The target is a bacterial DUF2531 family protein.

Target sequence: MTLLSSLLLTVALTGQASPPTPDPVVNDAVSVCQQFVHVRLGNAVKPDEIRVQPVPKRAGEWLVDGKIKGPEGPLLFACLLRQGERWELLNFSLWAPQPLNSA

Starting nanobody binder (numbered sequentially, not by an antibody scheme): AVQLQASGGGFVQPGGSLRLSCAASGFTDSIDIMGWFRQAPGKEREFVSYIIGIVDRTYYADSVKGRFTISRDNSKNTVYLQMNSLRAEDTATYYCAKLDMNGVNSSIDGYIYWGQGTQVTVSS

Predicted structure:
Amino acid sequence: MTLLSSLLLTVALTGQASPPTPDPVVNDAVSVCQQFVHVRLGNAVKPDEIRVQPVPKRAGEWLVDGKIKGPEGPLLFACLLRQGERWELLNFSLWAPQPLNSA
Amino acid sequence: AVQLQASGGGFVQPGGSLRLSCAASGFTDSIDIMGWFRQAPGKEREFVSYIIGIVDRTYYADSVKGRFTISRDNSKNTVYLQMNSLRAEDTATYYCAKLDMNGVNSSIDGYIYWGQGTQVTVSS
């Protein structure tokens, strides 16, 4: 938690590991979605297979989705975002492909 | 009311093909996630495939990759599972499901609605 805060101000741009992808809009969308994943699951999780794409026929809306290796098996996540001066999270979901308990 | 109707099961020889259909109604969710699960006798229900309908993003269990294809009819809120190169171990009751997505505060499991199952039997 606190490590990310200190990196946010200065070192995050230079000391965060690999160089970022070249598309700032995609990087912003991924960053917003990952924050919500980390809030739900903690900073130790490492999202994988992350994809970002615009929502067809819905201008300014983006879907970020991916996979996490959870302690009880794989988890999937999806963020529906609206691009703007500030990105908005319109919907967030986190689910197990293999359900732990069904209704 | 939320309703899911799975159909298209049947008896087929190994190497054969079947196409399952799942029609859904009553959902108002903004992210349209539907999937297929299966359960063989004496086994736990297992994941087969998901589609995120809003962008047609697909996911497959490793055991079915390359053989099964999930797709969706944009106009009818219907999801399909094309099953090719069927094997005896694919024998199971197949269920379609819809995940009811909440806003920012959704739970880790979401709310899963299950349809009635359709039997797929693959035997020589």
């Amino acid at each position: 938690m606190t490590l990310l805060s200190s990196l946010l101000l200065t070192v995050a741009l230079t000391g965060q590991a690999s160089p970022p992808t070249p598309d700032p809009v995609v990087n912003d969308a991924v960053s917003v979605c990952q924050q919500f994943v980390h809030v739900r699951l903690g900073n130790a999780v490492k999202p994988d297979e992350i994809r970002v794409q615009p929502v067809p026929k819905r201008a300014g809306e983006w879907l970020v989705d991916g996979k996490i290796k959870g302690p009880e098996g794989p988890l999937l996540f999806a963020c529906l975002l609206r691009q703007g001066e500030r990105w908005e999270l319109l919907n967030f979901s986190l689910w197990a492909p293999q359900p732990l308990n069904s209704a | 009311a939320v309703q899911l109707q799975a159909s298209g099961g049947g008896f087929v020889q190994p190497g054969g093909s079947l196409r399952l259909s799942c029609a859904a109604s009553g959902f108002t969710d903004s992210i349209d996630i539907m999937g297929w699960f299966r359960q063989a006798p004496g086994k736990e229900r297992e994941f087969v495939s998901y589609i995120i309908g809003i962008v047609d993003r697909t996911y497959y269990a490793d055991s079915v990759k390359g053989r099964f294809t999930i797709s969706r009819d944009n106009s009818k809120n219907t999801v399909y599972l094309q099953m090719n190169s069927l094997r005896a171990e694919d024998t199971a009751t197949y269920y379609c499901a819809k995940l009811d997505m909440n806003g920012v505060n959704s739970s880790i499991d979401g709310y899963i609605y299950w349809g009635q199952g359709t039997q797929v039997t693959v035997s020589s």

All structures and binding outcomes here were predicted by computation, and none was measured.

## Variant 1: Ile52Val

Ile52Val, in the binder's CDR2, ranked lower than the starting design, which served as the reference. Ile52 had rested against the target's Leu63 and Asp65. Valine keeps the branched, nonpolar character but is one carbon shorter, so it may have left that spot underfilled. The variant could not be placed on the target with confidence, which left its new contacts unknown, and the mutation was dropped.

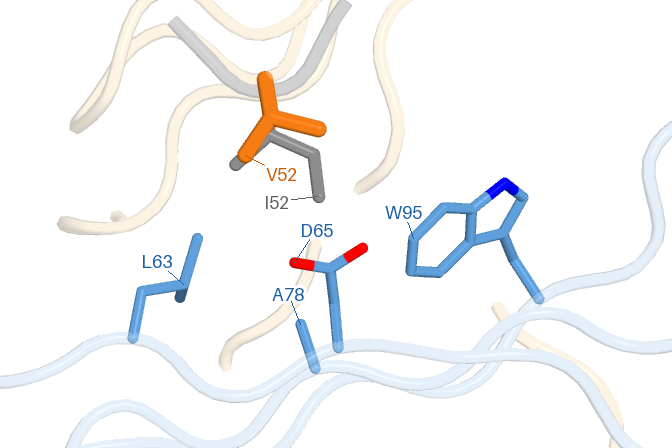
Ile52Val near target Leu63, Asp65, Ala78 and Trp95, with the old side chain in gray, the new one in orange and target residues in blue. Dashes in these pictures mark polar contacts in a single prediction; the discussion ignores those that don't recur across predictions.

## Variant 2: Arg57Lys and Ile112Val

With Arg57Lys in CDR2 and Ile112Val in CDR3, the modelled interface deteriorated. In the reference, binder Arg57 formed a salt bridge with target Asp65 while lying against the like-charged target Arg51, and binder Ile112 touched target Pro99. Both mutations preserved the general chemistry while shortening the side chain. No reliable complex emerged, and this pair alone could not show which was responsible. Neither was kept.

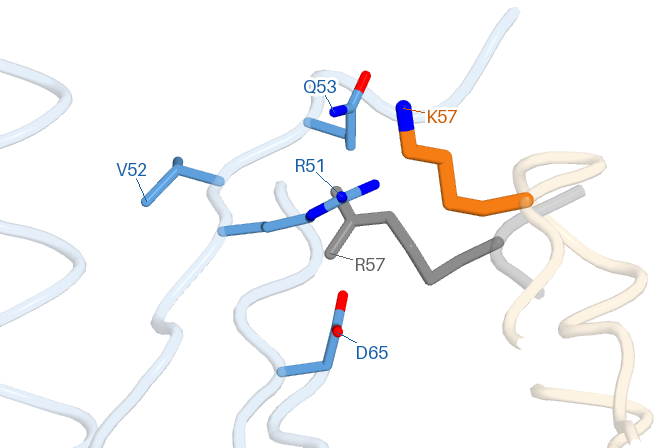
Arg57Lys beside target Arg51, Val52, Gln53 and Asp65.

## Variant 3: Ile108Thr

The CDR3 mutation Ile108Thr ranked about level with the reference. Isoleucine had leaned on target Leu94, whereas threonine met target Leu75. Threonine is smaller and more polar but retains a methyl group, and exchanging one leucine contact for another may have been an even trade. The reference kept Ile108.

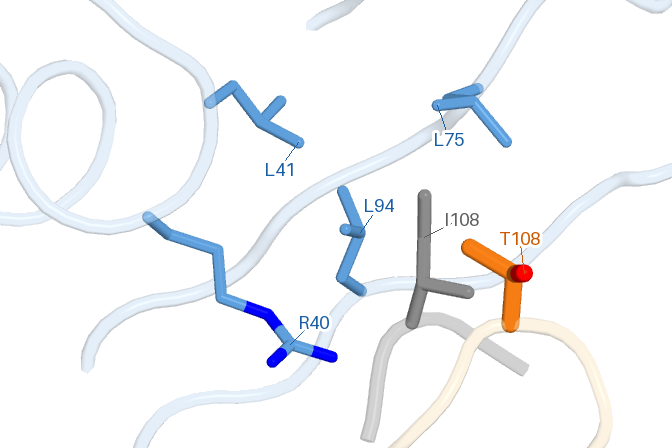
Ile108Thr among target Arg40, Leu41, Leu75 and Leu94.

## Variant 4: Tyr59Ser and Ser106Asn

Combining Tyr59Ser in CDR2 with Ser106Asn in CDR3 gave a design that ranked worse. Binder Tyr59 had hydrogen-bonded to target Asp65 and covered target Leu76, while binder Ser106 had a backbone hydrogen bond to target Arg40. Serine has a hydroxyl but lacks tyrosine's reach and ring surface, a plausible cost at position 59. However, the binding geometry was uncertain and the mutations were not separated, so Asn106 could also have mattered. Both were discarded.

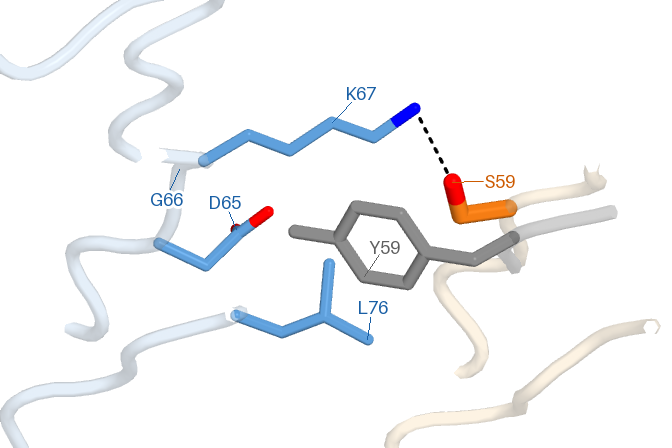
Tyr59Ser with target Asp65, Gly66, Lys67 and Leu76.

## Variant 5: Arg57Lys

On its own, Arg57Lys ranked below the reference and was not retained. It was therefore sufficient to cause a decline without the Ile112Val of variant 2. The prediction gave no dependable arrangement for the complex, but a positive charge alone evidently did not replace arginine. Lysine's compact amine may be less able than the flat, branched guanidinium group to hydrogen-bond with target Asp65 while lying against target Arg51.

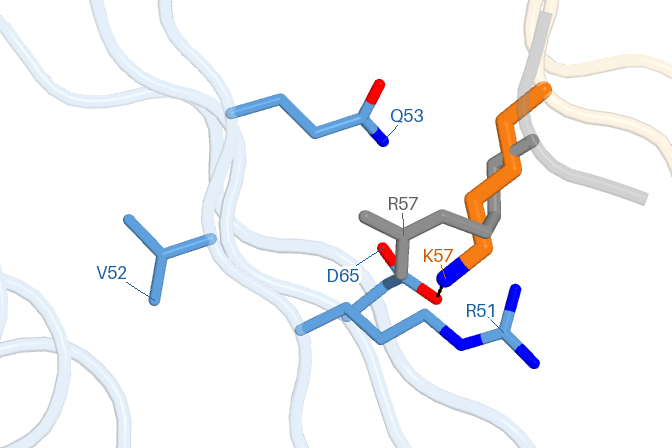
Arg57Lys and the nearby target residues Arg51, Val52, Gln53 and Asp65.

## Variant 6: Ile54Phe

The modelled interface deteriorated when CDR2 received Ile54Phe. Binder Ile54 had sat on a nonpolar patch formed by the target's Val55 and Leu63. Phenylalanine is also hydrophobic, so its larger, rigid ring was the likelier problem, although there was no trustworthy model in which to check for crowding. Isoleucine stayed.

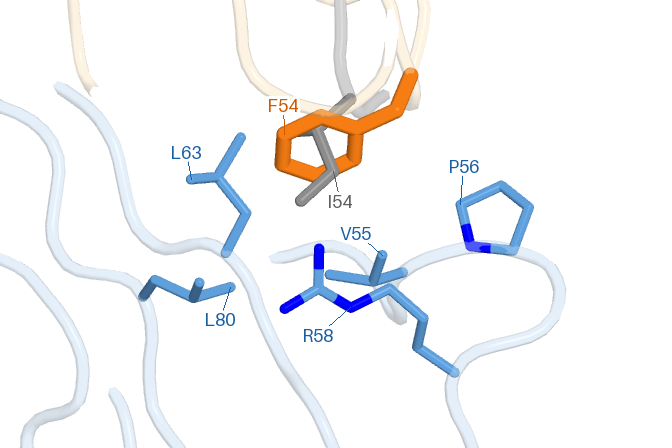
Ile54Phe near target Val55, Pro56, Arg58, Leu63 and Leu80.

## Variant 7: Arg57Tyr

Arg57Tyr ranked worse than the reference. Tyrosine removed the positive charge next to target Arg51, but also the possibility of a salt bridge to target Asp65. Its stiff ring may have been unable to bring the hydroxyl into a useful position between them. With the binder's placement unresolved, this remained an inference, and the mutation was set aside.

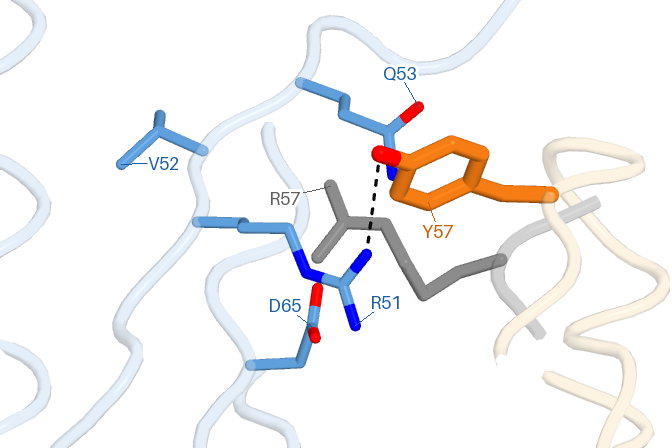
Arg57Tyr alongside target Arg51, Val52, Gln53 and Asp65.

## Variant 8: Val55Leu and Ser106Trp

Val55Leu in CDR2 and Ser106Trp in CDR3 together lowered the ranking. The binder's Val55 had nestled among target Gln53, Val55 and Leu63, with a backbone hydrogen bond to that glutamine, and binder Ser106 had its backbone bond to target Arg40. Both mutations added bulk, which either site might have struggled to accommodate. The model was too uncertain to locate the problem, and neither went forward.

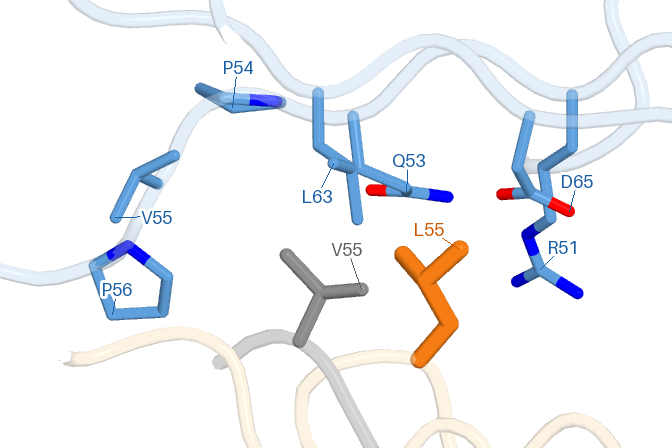
Binder Val55Leu with target residues including Gln53, Val55 and Leu63.

## Variant 9: Ile52His and Val104Ile

The design carrying Ile52His in CDR2 and Val104Ile in CDR3 ranked far lower and was dropped. Binder Ile52 had contacted target Leu63 and Asp65, whereas binder Val104 only grazed target Leu89 and Phe92. A polar ring at a position already sensitive to valine was the more obvious suspect. Still, no convincing complex was predicted, and a contribution from Val104Ile could not be excluded.

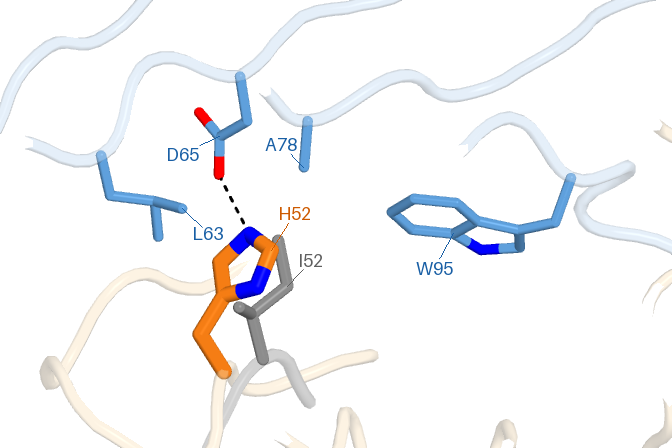
Ile52His near target Leu63, Asp65, Ala78 and Trp95.

## Variant 10: Asp56Gly

Asp56Gly, in CDR2, ranked higher and became the reference. Neither aspartate nor glycine held a consistent contact with the target, and the neighbouring binder Val55 lost its backbone hydrogen bond to target Gln53. The contacts thus did not explain the gain. Glycine permits backbone angles that other residues disfavor, so it may have eased the loop's turn, or the removal of a negative charge may have helped.

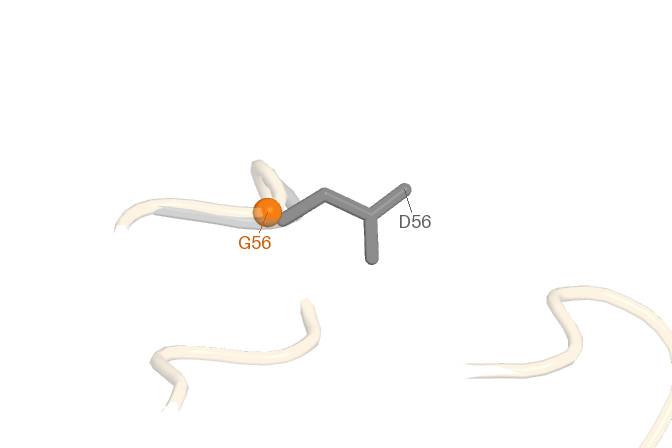
Asp56Gly, with no target residue close enough to be drawn.

## Variant 11: Met101Phe and Asp109Asn

With Met101Phe and Asp109Asn, both in CDR3, the modelled interface improved. Binder Met101 had touched target Ser93 and made a backbone hydrogen bond to target Asn91. Phenylalanine lacked that bond but spread across target Ser93, Leu94 and Trp95. Binder Asp109 had merely brushed target Leu100, whereas asparagine lay against target Trp95, formed a backbone-to-backbone hydrogen bond with target Leu94 and bonded to the backbone of target Ala96.

An aromatic ring offers a broad surface to this strand, and a neutral amide can donate hydrogen bonds where a carboxylate cannot. Either could have helped, so the credit belonged to the pair. Both joined Asp56Gly in the reference.

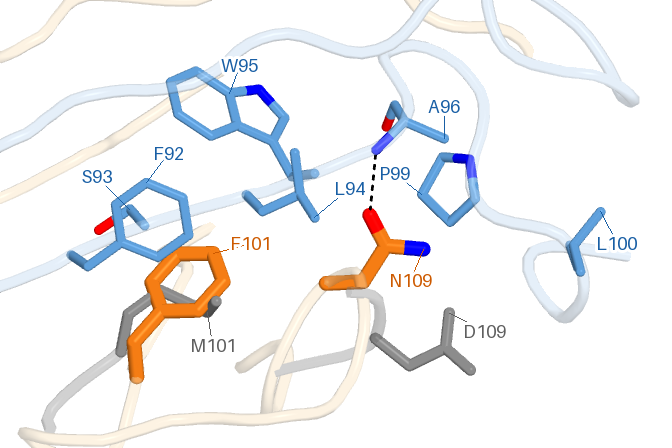
Met101Phe and Asp109Asn with target residues including Ser93, Leu94, Trp95, Ala96 and Leu100.

## Variant 12: Gly53Leu

Gly53Leu in CDR2 ranked better and was carried forward. Position 53 had no persistent target contact before or after, and the new interactions appeared in CDR1. Binder Asp29 gained a backbone hydrogen bond to target Arg58, and binder Ile31 gained contacts with target Cys79 and Ser93. The effect was probably indirect: leucine may have stiffened CDR2 or supported the adjacent loop in a position closer to the target.

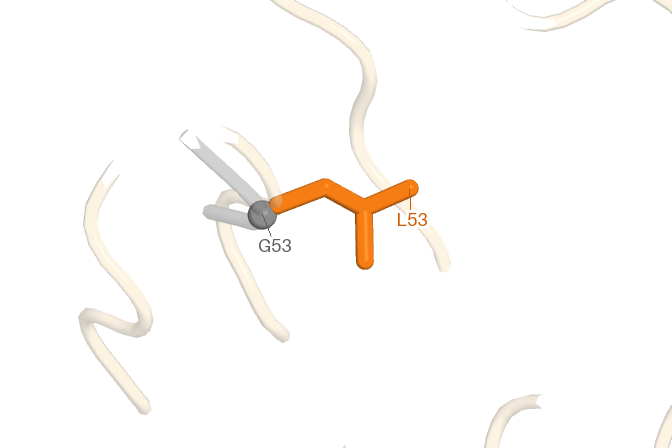
Gly53Leu, with no target residue within drawing distance.

## Variant 13: Asp29Ser

Asp29Ser in CDR1 left the ranking essentially unchanged. The backbone hydrogen bond to target Arg58 disappeared, and serine found no stable partner. Binder Ile31 also lost target Cys79, and binder Ile54 lost target Leu63, while binder Gly103 gained a main-chain hydrogen bond with the backbone of target Phe92. These shifts may have offset one another, suggesting that the bond to Arg58 was dispensable. The reference retained Asp29.

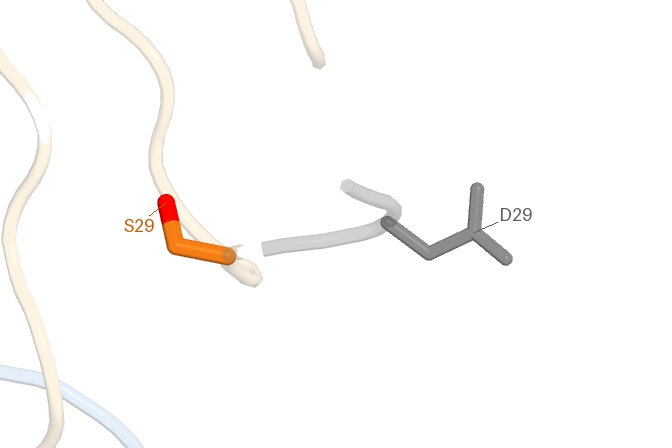
Asp29Ser, with the old binder laid onto the new pose and no target residue near enough to be drawn.

## Variant 14: Arg57Asn

Arg57Asn ranked on a par with the reference and was not adopted. The salt bridge to target Asp65 was lost, along with the like-charge pairing with target Arg51. Asparagine touched both residues and hydrogen-bonded to target Gln53 and Asp65. Elsewhere, binder Tyr50 gained contact with target Leu76, binder Ile52 with target Asp65, and binder Thr58 made a backbone hydrogen bond to target Arg51. The binder's Val104 and Asn109 lost their respective contacts with target Phe92 and Pro99.

Arginine and asparagine both end in flat groups that donate hydrogen bonds, so geometry may have mattered more here than charge. Lysine and tyrosine were tried in the starting design, however, and the later reference might simply have been more tolerant.

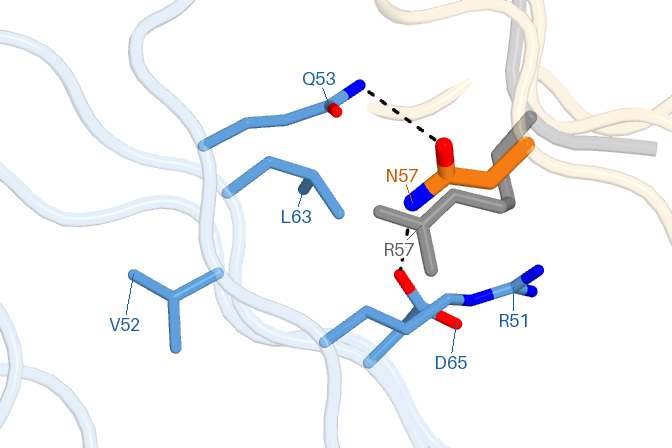
Arg57Asn among target Arg51, Val52, Gln53, Leu63 and Asp65.

## Variant 15: Leu99Met

The CDR3 mutation Leu99Met ranked lower. Both side chains lay against target Trp95, but with methionine, binder Ile31 lost target Cys79 and binder Val104 lost target Phe92. Branched leucine may have braced the surrounding loops better than the more flexible methionine, even though the direct contact survived. Leu99 remained in place.

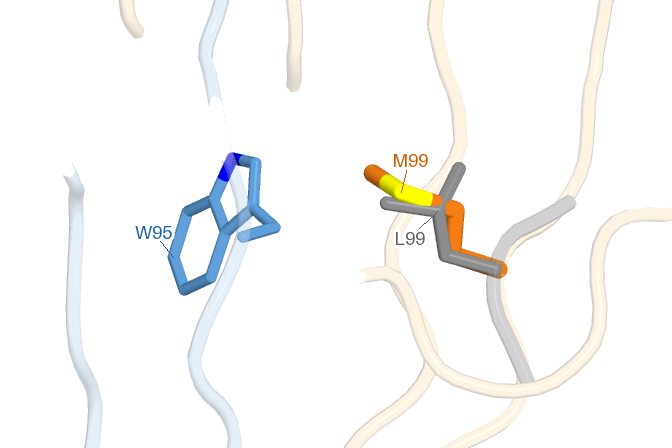
Leu99Met beside target Trp95.

## Variant 16: Ile108Phe and Ile112Tyr

After Ile108Phe and Ile112Tyr were introduced into CDR3, the modelled interface deteriorated. Phe108 kept isoleucine's contact with target Leu94 and added target Leu41 and Leu75, while Tyr112 stayed on target Pro99. Yet the binder's Ile31, Ile54 and Val104 parted from target Cys79, Leu63 and Phe36, respectively. One or both rings may have shifted the binder, gaining local contact at a cost to all three loops. Neither mutation was kept.

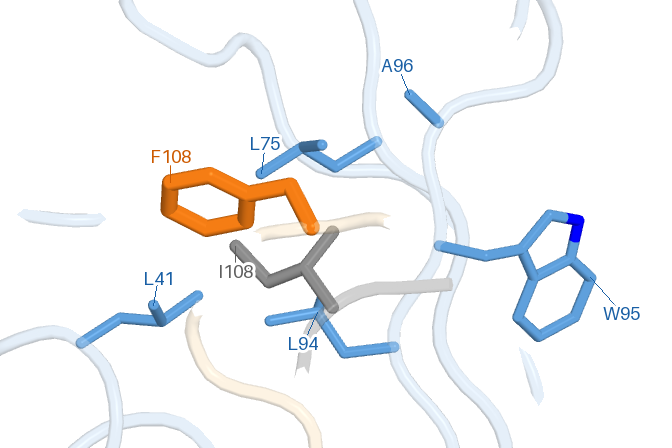
Ile108Phe with target Leu41, Leu75, Leu94, Trp95 and Ala96.

## The final design and what the target favors

The best design overall was variant 12, which carried Gly53Leu, Asp56Gly, Met101Phe and Asp109Asn. It ranked far higher than the start, and its interface was predicted with confidence.

Final sequence: AVQLQASGGGFVQPGGSLRLSCAASGFTDSIDIMGWFRQAPGKEREFVSYIILIVGRTYYADSVKGRFTISRDNSKNTVYLQMNSLRAEDTATYYCAKLDFNGVNSSINGYIYWGQGTQVTVSS

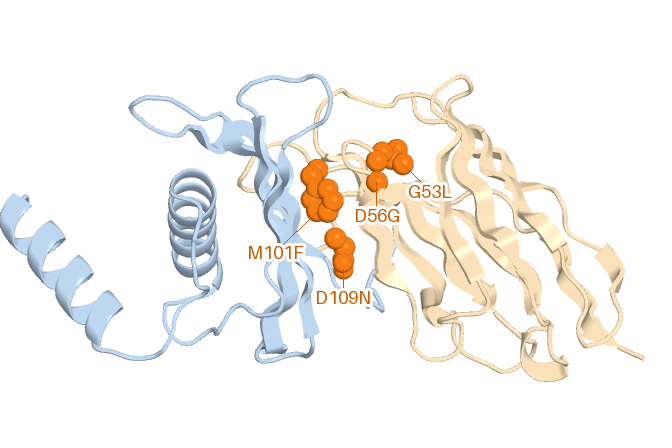
The whole final complex, with the target in pale blue, the binder in pale orange and the side chains that differ from the start as orange spheres.

The predictions favor a binder that covers the target's strand and loop from Asn91 to Pro99. In the final model, target Trp95 was surrounded by binder Ile33, Tyr50, Ile52, Leu99, Phe101 and Asn109. Leucine is preferred to methionine at 99, and an aromatic residue at 101 is favored together with a neutral amide at 109. Binder Ile31 and Val104 extended the nonpolar contact toward target Leu80 and Phe36, respectively, while framework Phe37, Arg45 and Phe47 held target Pro97 to Pro99. None of these was varied alone, so their roles rest on the modelled contacts.

In CDR2, the predictions favor isoleucine at 52 and 54 and, less certainly, valine at 55, all around target Leu63. Binder position 57 suits arginine or asparagine, either of which can engage target Asp65. Leu53 and Gly56 are favored despite having no regular target contact, possibly because they shape the loop. Serine at 29 and threonine at 108 appear tolerated.

The predictions argue against valine at binder position 52, phenylalanine at 54, and lysine or tyrosine at 57. They also disfavor, as pairs only, His52 with Ile104, Ser59 with Asn106, Leu55 with Trp106, and Phe108 with Tyr112. Added bulk is best avoided where it costs contacts elsewhere, since the favored fit keeps all three binder loops on the target together.